The starting design is a 94-residue minibinder directed at the thiamine biosynthesis protein ThiS from an unclassified member of the Bacteroidota. Nothing here has been assayed: all structures and effects on binding are predicted by a model.

Target sequence: MKINLNNREATFEVTDLTIAEVISTCNFTYKRLVVRLNGKVVRSEDHEITRVNDGDKLEVIHLMAGG

Starting binder sequence: DNNFLSSAERELLERRALEDFRILLKALQDMLNEGETDKEILEYAREMMPDVLEFILRAENEELLKEVMRDIEKYPKIKDIVLEVIEEVAKAMQ

This is the structural model for those sequences.
């Protein structure tokens, strides 16, 4: 699977992952993340059930002041 | 406030808080543009904004607050949602 992650190509050796799995694999360890999948904001409760597929655009923005 | 932070450290943290606040305003507007309901947007704001809002309010920095209010005015359709969460955080701090 190849995706656009924060405007850079990211390659995973699986066909798909959930958003939560991408966050864990890429070490986005911050507590508060703003996540967009193909431009749509994805709420934290949906990260574990929302899948990322080949060719998707994923944005993961950590909030700095909130920790 | 005990002034454990230097003026430079405080200014940096305030700038980071303002940047986080702007990121969140844009996220709320994006949710509106994608057809999310006011209820869904308010729930997201209640989840994501309290820590940064508490920091902004505790800073007691009039210029920072003016910037926050100016930024809110750029998003008139979500303004009432953001003000509601600000009021909730302010009440919880008392």
């Amino acid at each position: 699977m190849k995706i656009n992650l924060n405007n850079r190509e990211a390659t995973f050796e699986v066909t798909d992952l959930t958003i939560a799995e991408v966050i864990s694999t890429c070490n986005f360890t911050y507590k508060r993340l703003v996540v967009r999948l193909n431009g749509k904001v994805v709420r934290s409760e949906d990260h574990e059930i929302t899948r990322v597929n080949d060719g998707d655009k994923l944005e993961v923005i950590h909030l700095m002041a909130g920790g | 406030d005990n002034n454990f932070l230097s003026s430079a450290e405080r200014e940096l943290l305030e700038r980071r808080a303002l940047e986080d606040f702007r990121i969140l305003l844009k996220a709320l507007q994006d949710m509106l543009n994608e057809g999310e309901t006011d209820k869904e947007i308010l729930e997201y704001a209640r989840e994501m904004m309290p820590d940064v809002l508490e920091f902004i309010l505790r800073a007691e920095n009039e210029e920072l607050l003016k910037e926050v209010m100016r930024d809110i005015e750029k998003y008139p359709k979500i303004k009432d949602i953001v003000l509601e969460v600000i009021e909730e955080v302010a009440k919880a701090m008392q």

The binder rests on the target through two helices. On helix 1, R16 lies against target M64, and D20 fits along target loop residues L63 to A65, hydrogen bonding to the backbone of M64, A65 and G66. Binder I23 meets target V34, I61 and L63, and binder L24 also covers L63. Further along, binder D30 forms a salt bridge with target R36, with the like-charged binder K26 nearby, while binder M31 and E34 contact target V41 and K40, respectively.

On helix 2, E43 pairs with target R43, Y44 lies against target V41 and R43, E47 hydrogen bonds to target S44, and M48 contacts target R32. Each variant is compared with the parent sequence, meaning the best design at that point.

## Variant 1: A27T

A27T is predicted to weaken binding. Binder A27, on helix 1, only grazes target V34, R36 and V41. Threonine contacts both valines and hydrogen bonds to R36, but binder I23 loses its contact with target V34. The branched side chain may gain its contacts at the expense of neighbouring packing in this sequence. Alanine is retained.

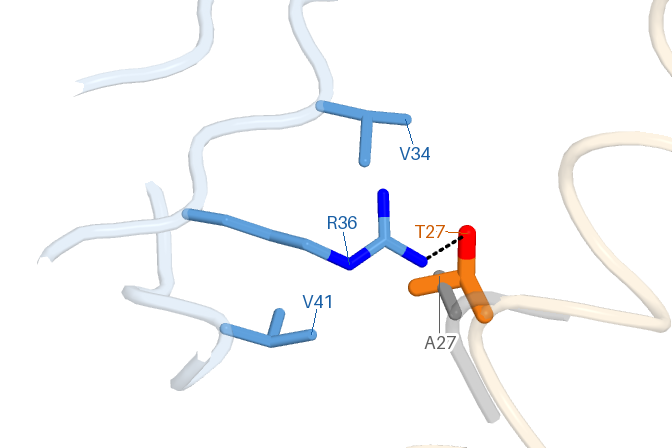
A27T beside target V34, R36 and V41, with the old side chain in gray, the new one in orange and target residues in blue. These views use one predicted model apiece and draw its polar contacts as dashes; the discussion ignores those that don't recur across predictions.

## Variant 2: A27K

Following A27K, the target is expected to be bound far less well than by the parent sequence. The variant cannot be placed reliably on the target, so its contacts are unknown. A long, positive side chain plausibly crowds the space that alanine occupied and repels target R36. The substitution is dropped.

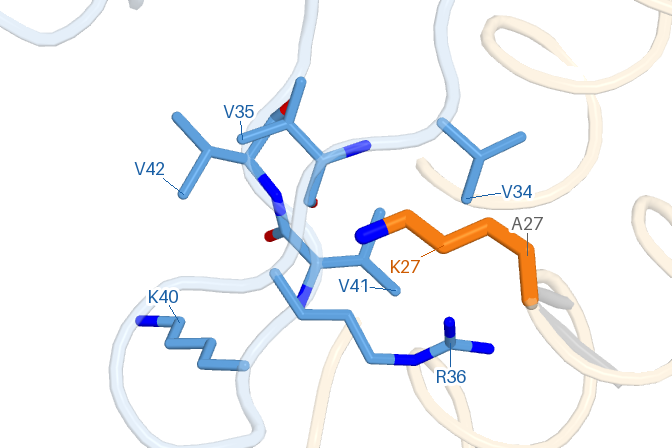
A27K laid onto the parent's pose, near target V34, R36, K40 and V41.

## Variant 3: R16L

Under R16L, the modelled interface becomes neither appreciably stronger nor weaker. Leucine lies against target M64 as arginine did, suggesting that this helix 1 contact relies on nonpolar surface more than on charge. A new salt bridge between binder D51 and target R32 brings no net advantage, and R16 stays.

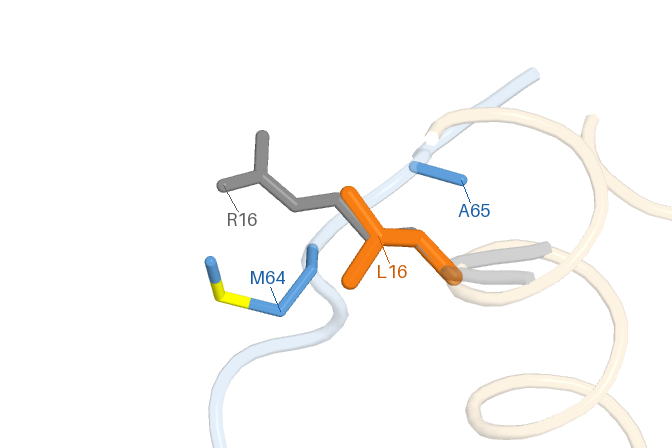
R16L beside target M64 and A65.

## Variant 4: M31V/E47H

Relative to the parent sequence, M31V/E47H is predicted to bind much worse. Binder V31 still contacts target V41, while H47 on helix 2 exchanges the hydrogen bond to target S44 for a backbone hydrogen bond with target R32. Elsewhere, binder E34 gains a hydrogen bond to the backbone of target V41, and binder R16 leaves target M64. Either the shorter side chain or the lost carboxylate could be responsible, and neither substitution is kept.

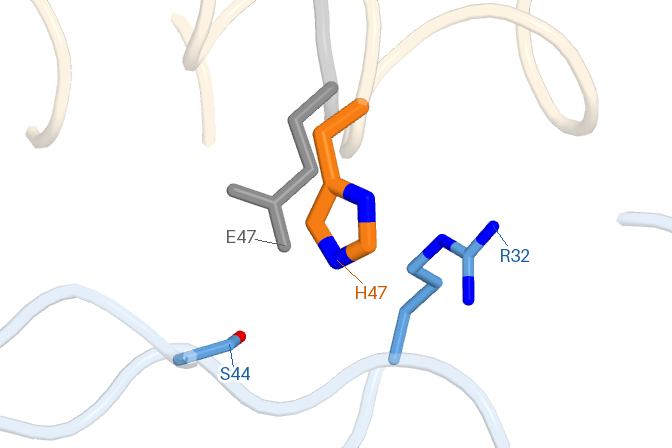
E47H with target R32 and S44.

## Variant 5: E19Y

For E19Y, the computed verdict is a roughly equivalent binder. The glutamate on helix 1 only brushes target M64, and tyrosine finds no consistent partner on the target. An aromatic ring apparently adds little when it does not settle onto a surface. The parent sequence is unchanged.

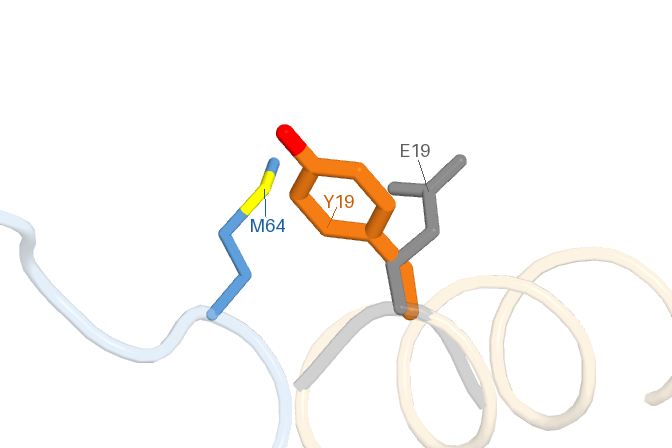
E19Y near target M64.

## Variant 6: A27E/D51E

A27E/D51E greatly weakens predicted binding. In the parent, binder A27 lightly touches target V34, R36 and V41, and binder D51 on helix 2 skims target R32 and G66. The variant has no dependable bound arrangement. Although glutamate at position 27 could in principle pair with R36, its size and charge may be poorly tolerated beside the valines. A contribution from D51E cannot be excluded, and both are discarded.

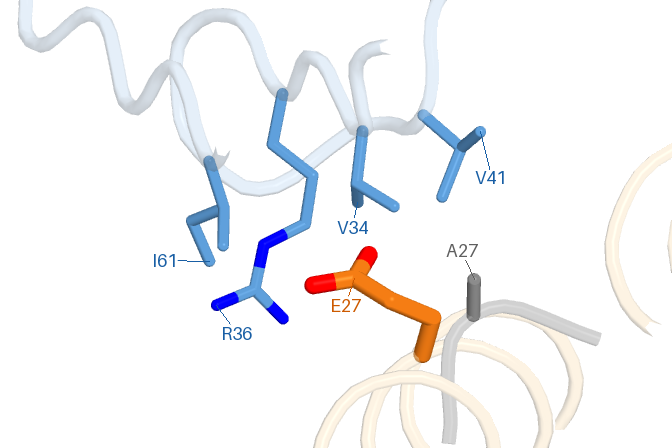
A27E among target V34, R36, V41 and I61.

## Variant 7: L24R

After L24R, the target is predicted to be held much more weakly than by the parent sequence. Leucine on helix 1 makes a hydrophobic contact with target L63, whereas with arginine the binder's placement becomes uncertain. The likely cost is that of putting a charged group, which prefers water, against a nonpolar side chain. L24 is retained.

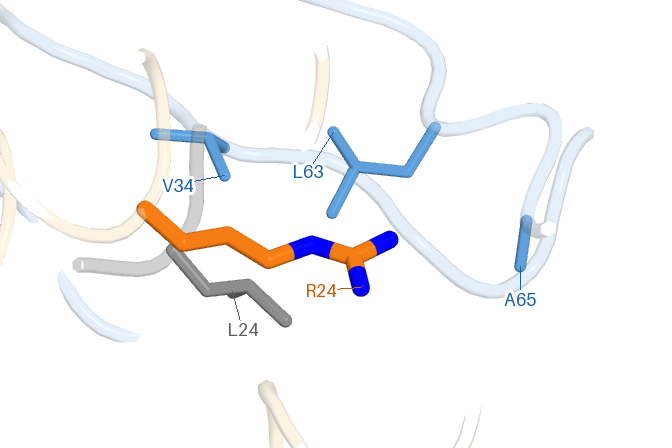
L24R with target V34, L63 and A65.

## Variant 8: D20K

With D20K, the computed interface becomes far weaker. Aspartate lies along the target loop and hydrogen bonds to the backbone of M64, A65 and G66. Lysine keeps only the contact with target L63. Binder R16 also loses target M64, although binder M48 gains target L33. A carboxylate can accept hydrogen bonds from backbone amides and a lysine side chain cannot, so D20 probably anchors this loop. It remains in place.

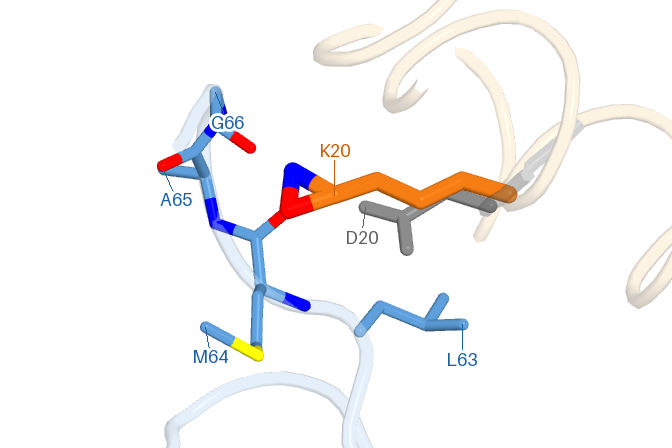
D20K beside target L63, M64, A65 and G66.

## Variant 9: E19R

Compared with the parent sequence, E19R is expected to bind better. Where glutamate scarcely reached target M64, arginine lies against it and hydrogen bonds to the backbone of target H62. Its flexible aliphatic stem and hydrogen-donating tip seem to suit this site in a way that the rigid tyrosine ring did not. E19R is carried forward.

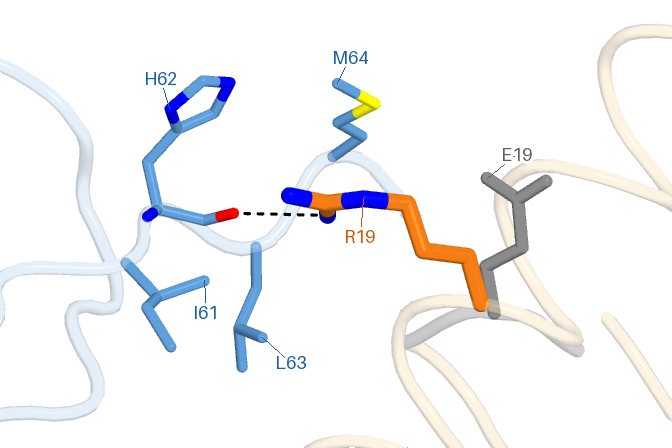
E19R with target I61, H62, L63 and M64.

## Variant 10: A27T

A27T, now in the sequence carrying R19, gives an impaired binder in the prediction. Threonine again replaces alanine's marginal contacts with packing against target V34 and V41 and a hydrogen bond to target R36. However, binder I23 loses target V34 and I61, and binder M31 loses target R43. These losses may outweigh the local gain, and the parent sequence keeps A27.

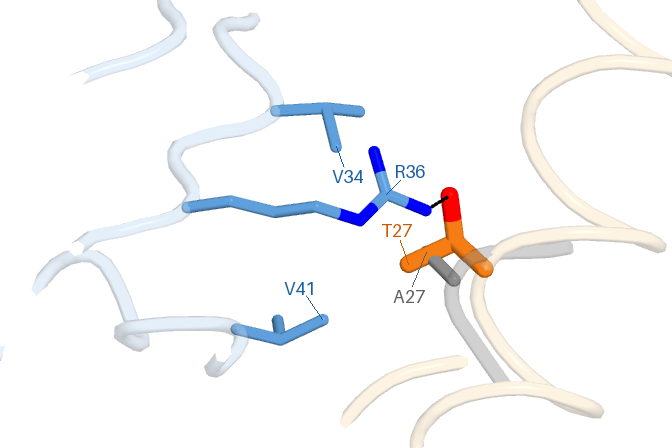
A27T beside target V34, R36 and V41.

## Variant 11: E36F

E36F improves predicted binding. This binder loop residue makes only glancing contact with target K40 as glutamate, but as phenylalanine it rests against target R43. Aromatic rings pair well with both the stem and the flat guanidinium group of arginine, which may explain the gain. Binder E34 also acquires a hydrogen bond to the backbone of target V41, and binder M48 reaches target L33. E36F joins E19R in the parent sequence.

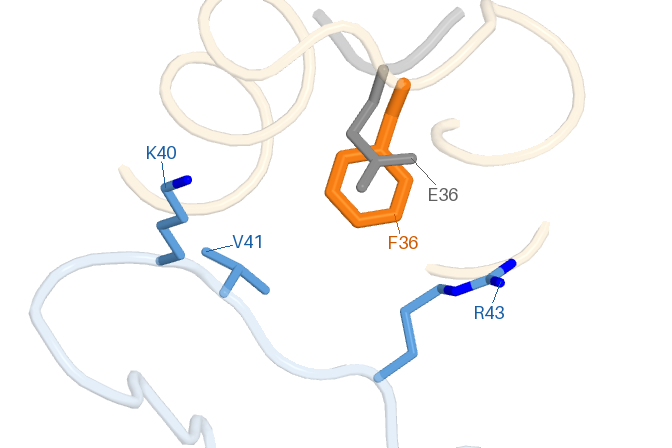
E36F with target K40, V41 and R43.

## Variant 12: M48L

Following M48L, the target is expected to be bound about as well as by the parent sequence. Methionine on helix 2 contacts target R32 and L33, and leucine keeps only R32. Binder I23 meanwhile gains contact with target L63, so the changes in packing may offset each other. M48 is retained.

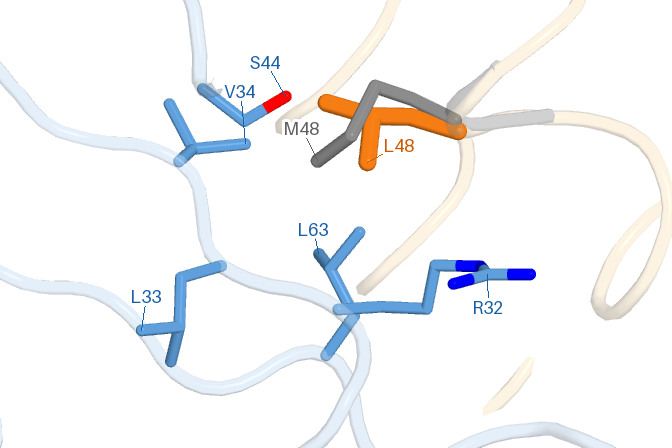
M48L near target R32, L33, V34, S44 and L63.

## Variant 13: A27T/V52A

Under A27T/V52A, the modelled interface becomes stronger. Unlike the small alanine, binder T27 sits against target V34 and V41 and hydrogen bonds to target R36, while binder I23 again loses target V34 and I61. On helix 2, V52 contacted target A65, which A52 hardly reaches.

A27T alone was unfavorable in two earlier parents despite making the same local contacts. A smaller residue at position 52 might give the complex room to accommodate threonine. However, V52A is not tested alone and the parent now also carries F36, so the gain cannot be assigned to either substitution. Both are carried forward.

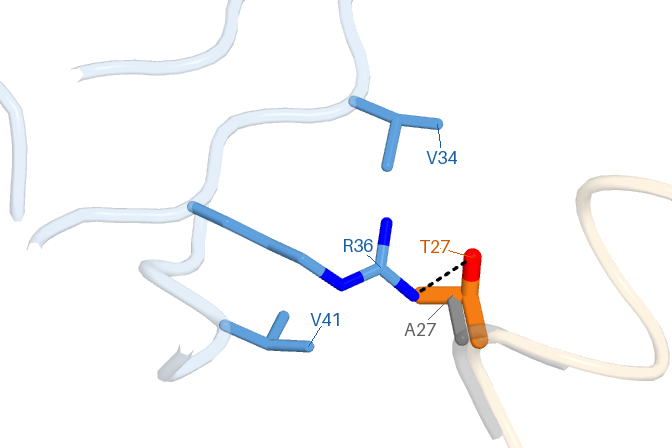
A27T from the A27T/V52A variant, with target V34, R36 and V41.

## Variant 14: E34W/E47S

Relative to the parent sequence, E34W/E47S is predicted to bind far worse. In the parent, binder E34 contacts target K40 and hydrogen bonds to the backbone of target V41, while binder E47 makes hydrogen bonds with target R32 and S44. No trustworthy pose emerges for the variant. Removing two negative charges near basic target residues could be costly, as could the bulk of tryptophan. Neither substitution is adopted.

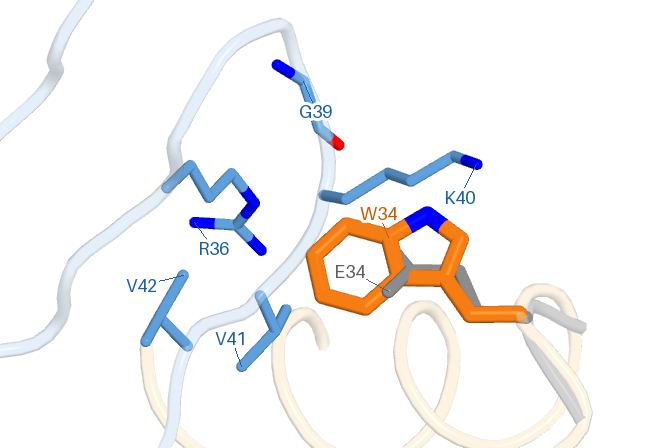
E34W laid onto the parent's pose, near target R36, G39, K40 and V41.

## Variant 15: R16H

For R16H, the predicted result is an essentially equivalent binder. Histidine preserves the contact with target M64, as leucine did earlier. The position appears to accept quite different side chains that can reach the methionine. The parent sequence keeps R16.

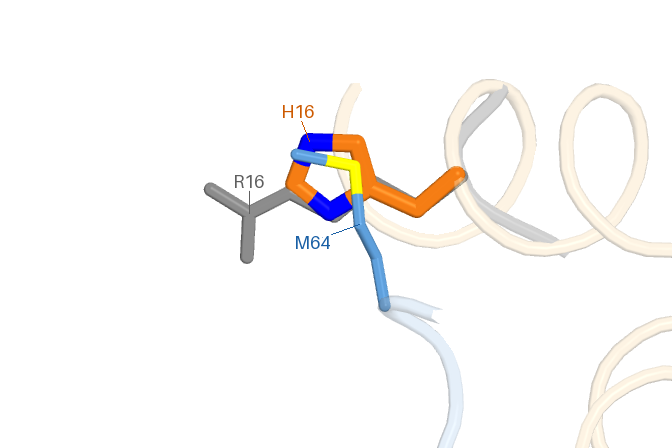
R16H beside target M64.

## Variant 16: M31V

M31V sharply weakens computed binding. Methionine on helix 1 spans target V41 and R43, whereas valine reaches only V41. Valine is shorter and also less favorable in a helix, and either property may matter. The result suggests that M31V contributed to the poor showing of M31V/E47H, although that variant had a different parent. M31 stays.

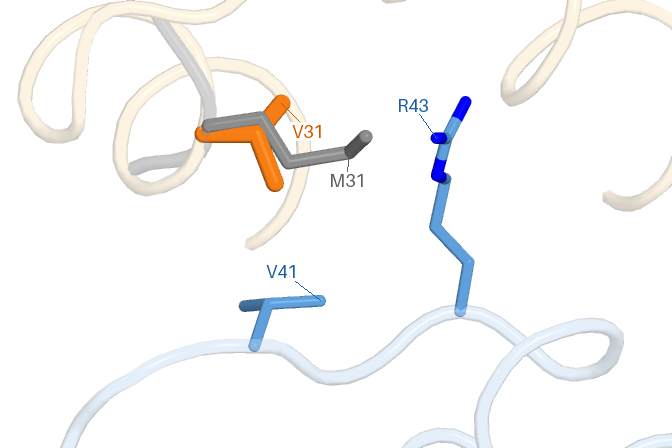
M31V with target V41 and R43.

## Variant 17: F36N/A52G

After F36N/A52G, the target is expected to be bound much less well than by the parent sequence. Asparagine in the binder loop gives up phenylalanine's contact with target R43 and finds no lasting replacement. Glycine, like alanine, only skims target A65, but it may destabilize helix 2. Loss of the ring is a plausible cause given the E36F result, though the two effects are not separated. Both substitutions are dropped.

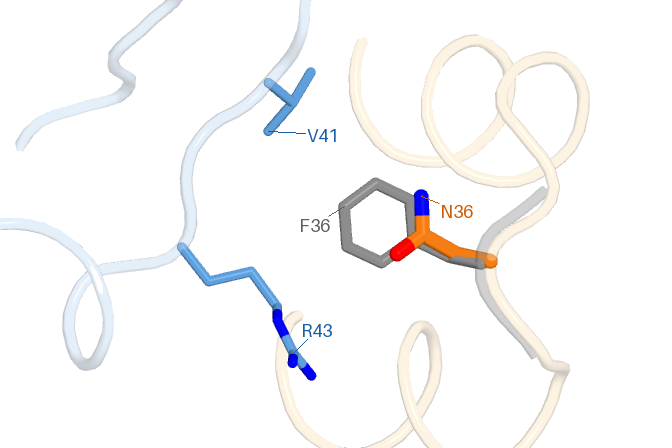
F36N near target V41 and R43.

## Variant 18: E34P

With E34P, the predicted interface becomes weaker. Proline loses both the contact with target K40 and the hydrogen bond to the backbone of target V41. Because it lacks an amide hydrogen, it may also disturb helix 1. Binder E43 gains a salt bridge with target R43 and binder Y44 gains contact with target V41, but these apparently do not compensate. E34 is retained.

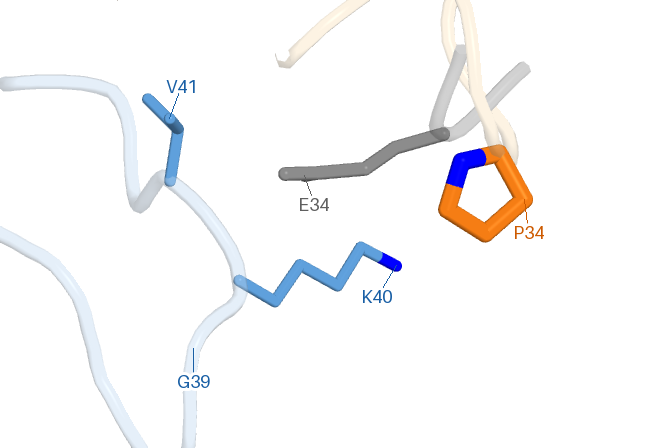
E34P beside target G39, K40 and V41.

## Final design

The best design is variant 13, which carries E19R/A27T/E36F/V52A relative to the start. It is predicted to bind far better than the starting design, and its interface is modelled with confidence.

Final binder sequence: DNNFLSSAERELLERRALRDFRILLKTLQDMLNEGFTDKEILEYAREMMPDALEFILRAENEELLKEVMRDIEKYPKIKDIVLEVIEEVAKAMQ

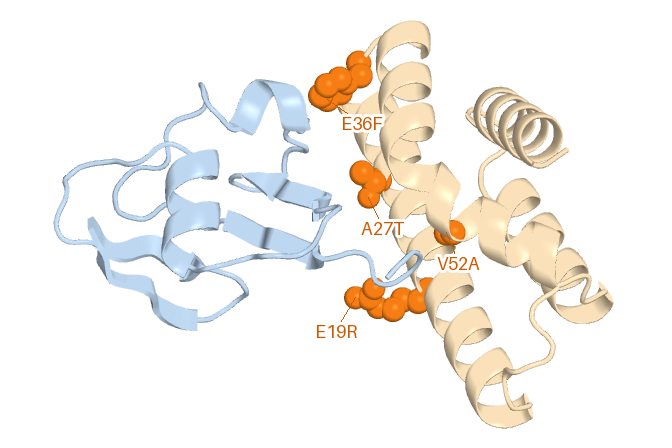
The final complex, with the target in pale blue, the binder in pale orange and side chains that differ from the start as orange spheres.

## What the predictions favor

Along target H62 to A65, the predictions favor backbone hydrogen bonding combined with nonpolar cover. Binder D20 supplies a short acceptor, R19 a long donor that also lies against target M64, and L24 a hydrophobic partner for target L63. Binder position 16 is permissive, accepting arginine, leucine or histidine.

At target V34, R36 and V41, binder position 27 is best kept small and uncharged, beside the salt bridge from binder D30. Threonine is favored there only in the sequence that also has A52 and F36. Around target K40 to R43, the preferred binder residues are a long, flexible M31, a hydrogen-bonding E34 and an aromatic F36. On helix 2, methionine and leucine serve about equally at position 48.

The predictions argue against positive charge at binder positions 20, 24 and 27, valine at 31 and proline at 34. They also disfavor A27E/D51E, E34W/E47S and F36N/A52G as pairs, and the separate role of binder E47 remains unresolved. A new contact is best judged together with what it displaces, because the same substitution can fare differently as the surrounding sequence changes.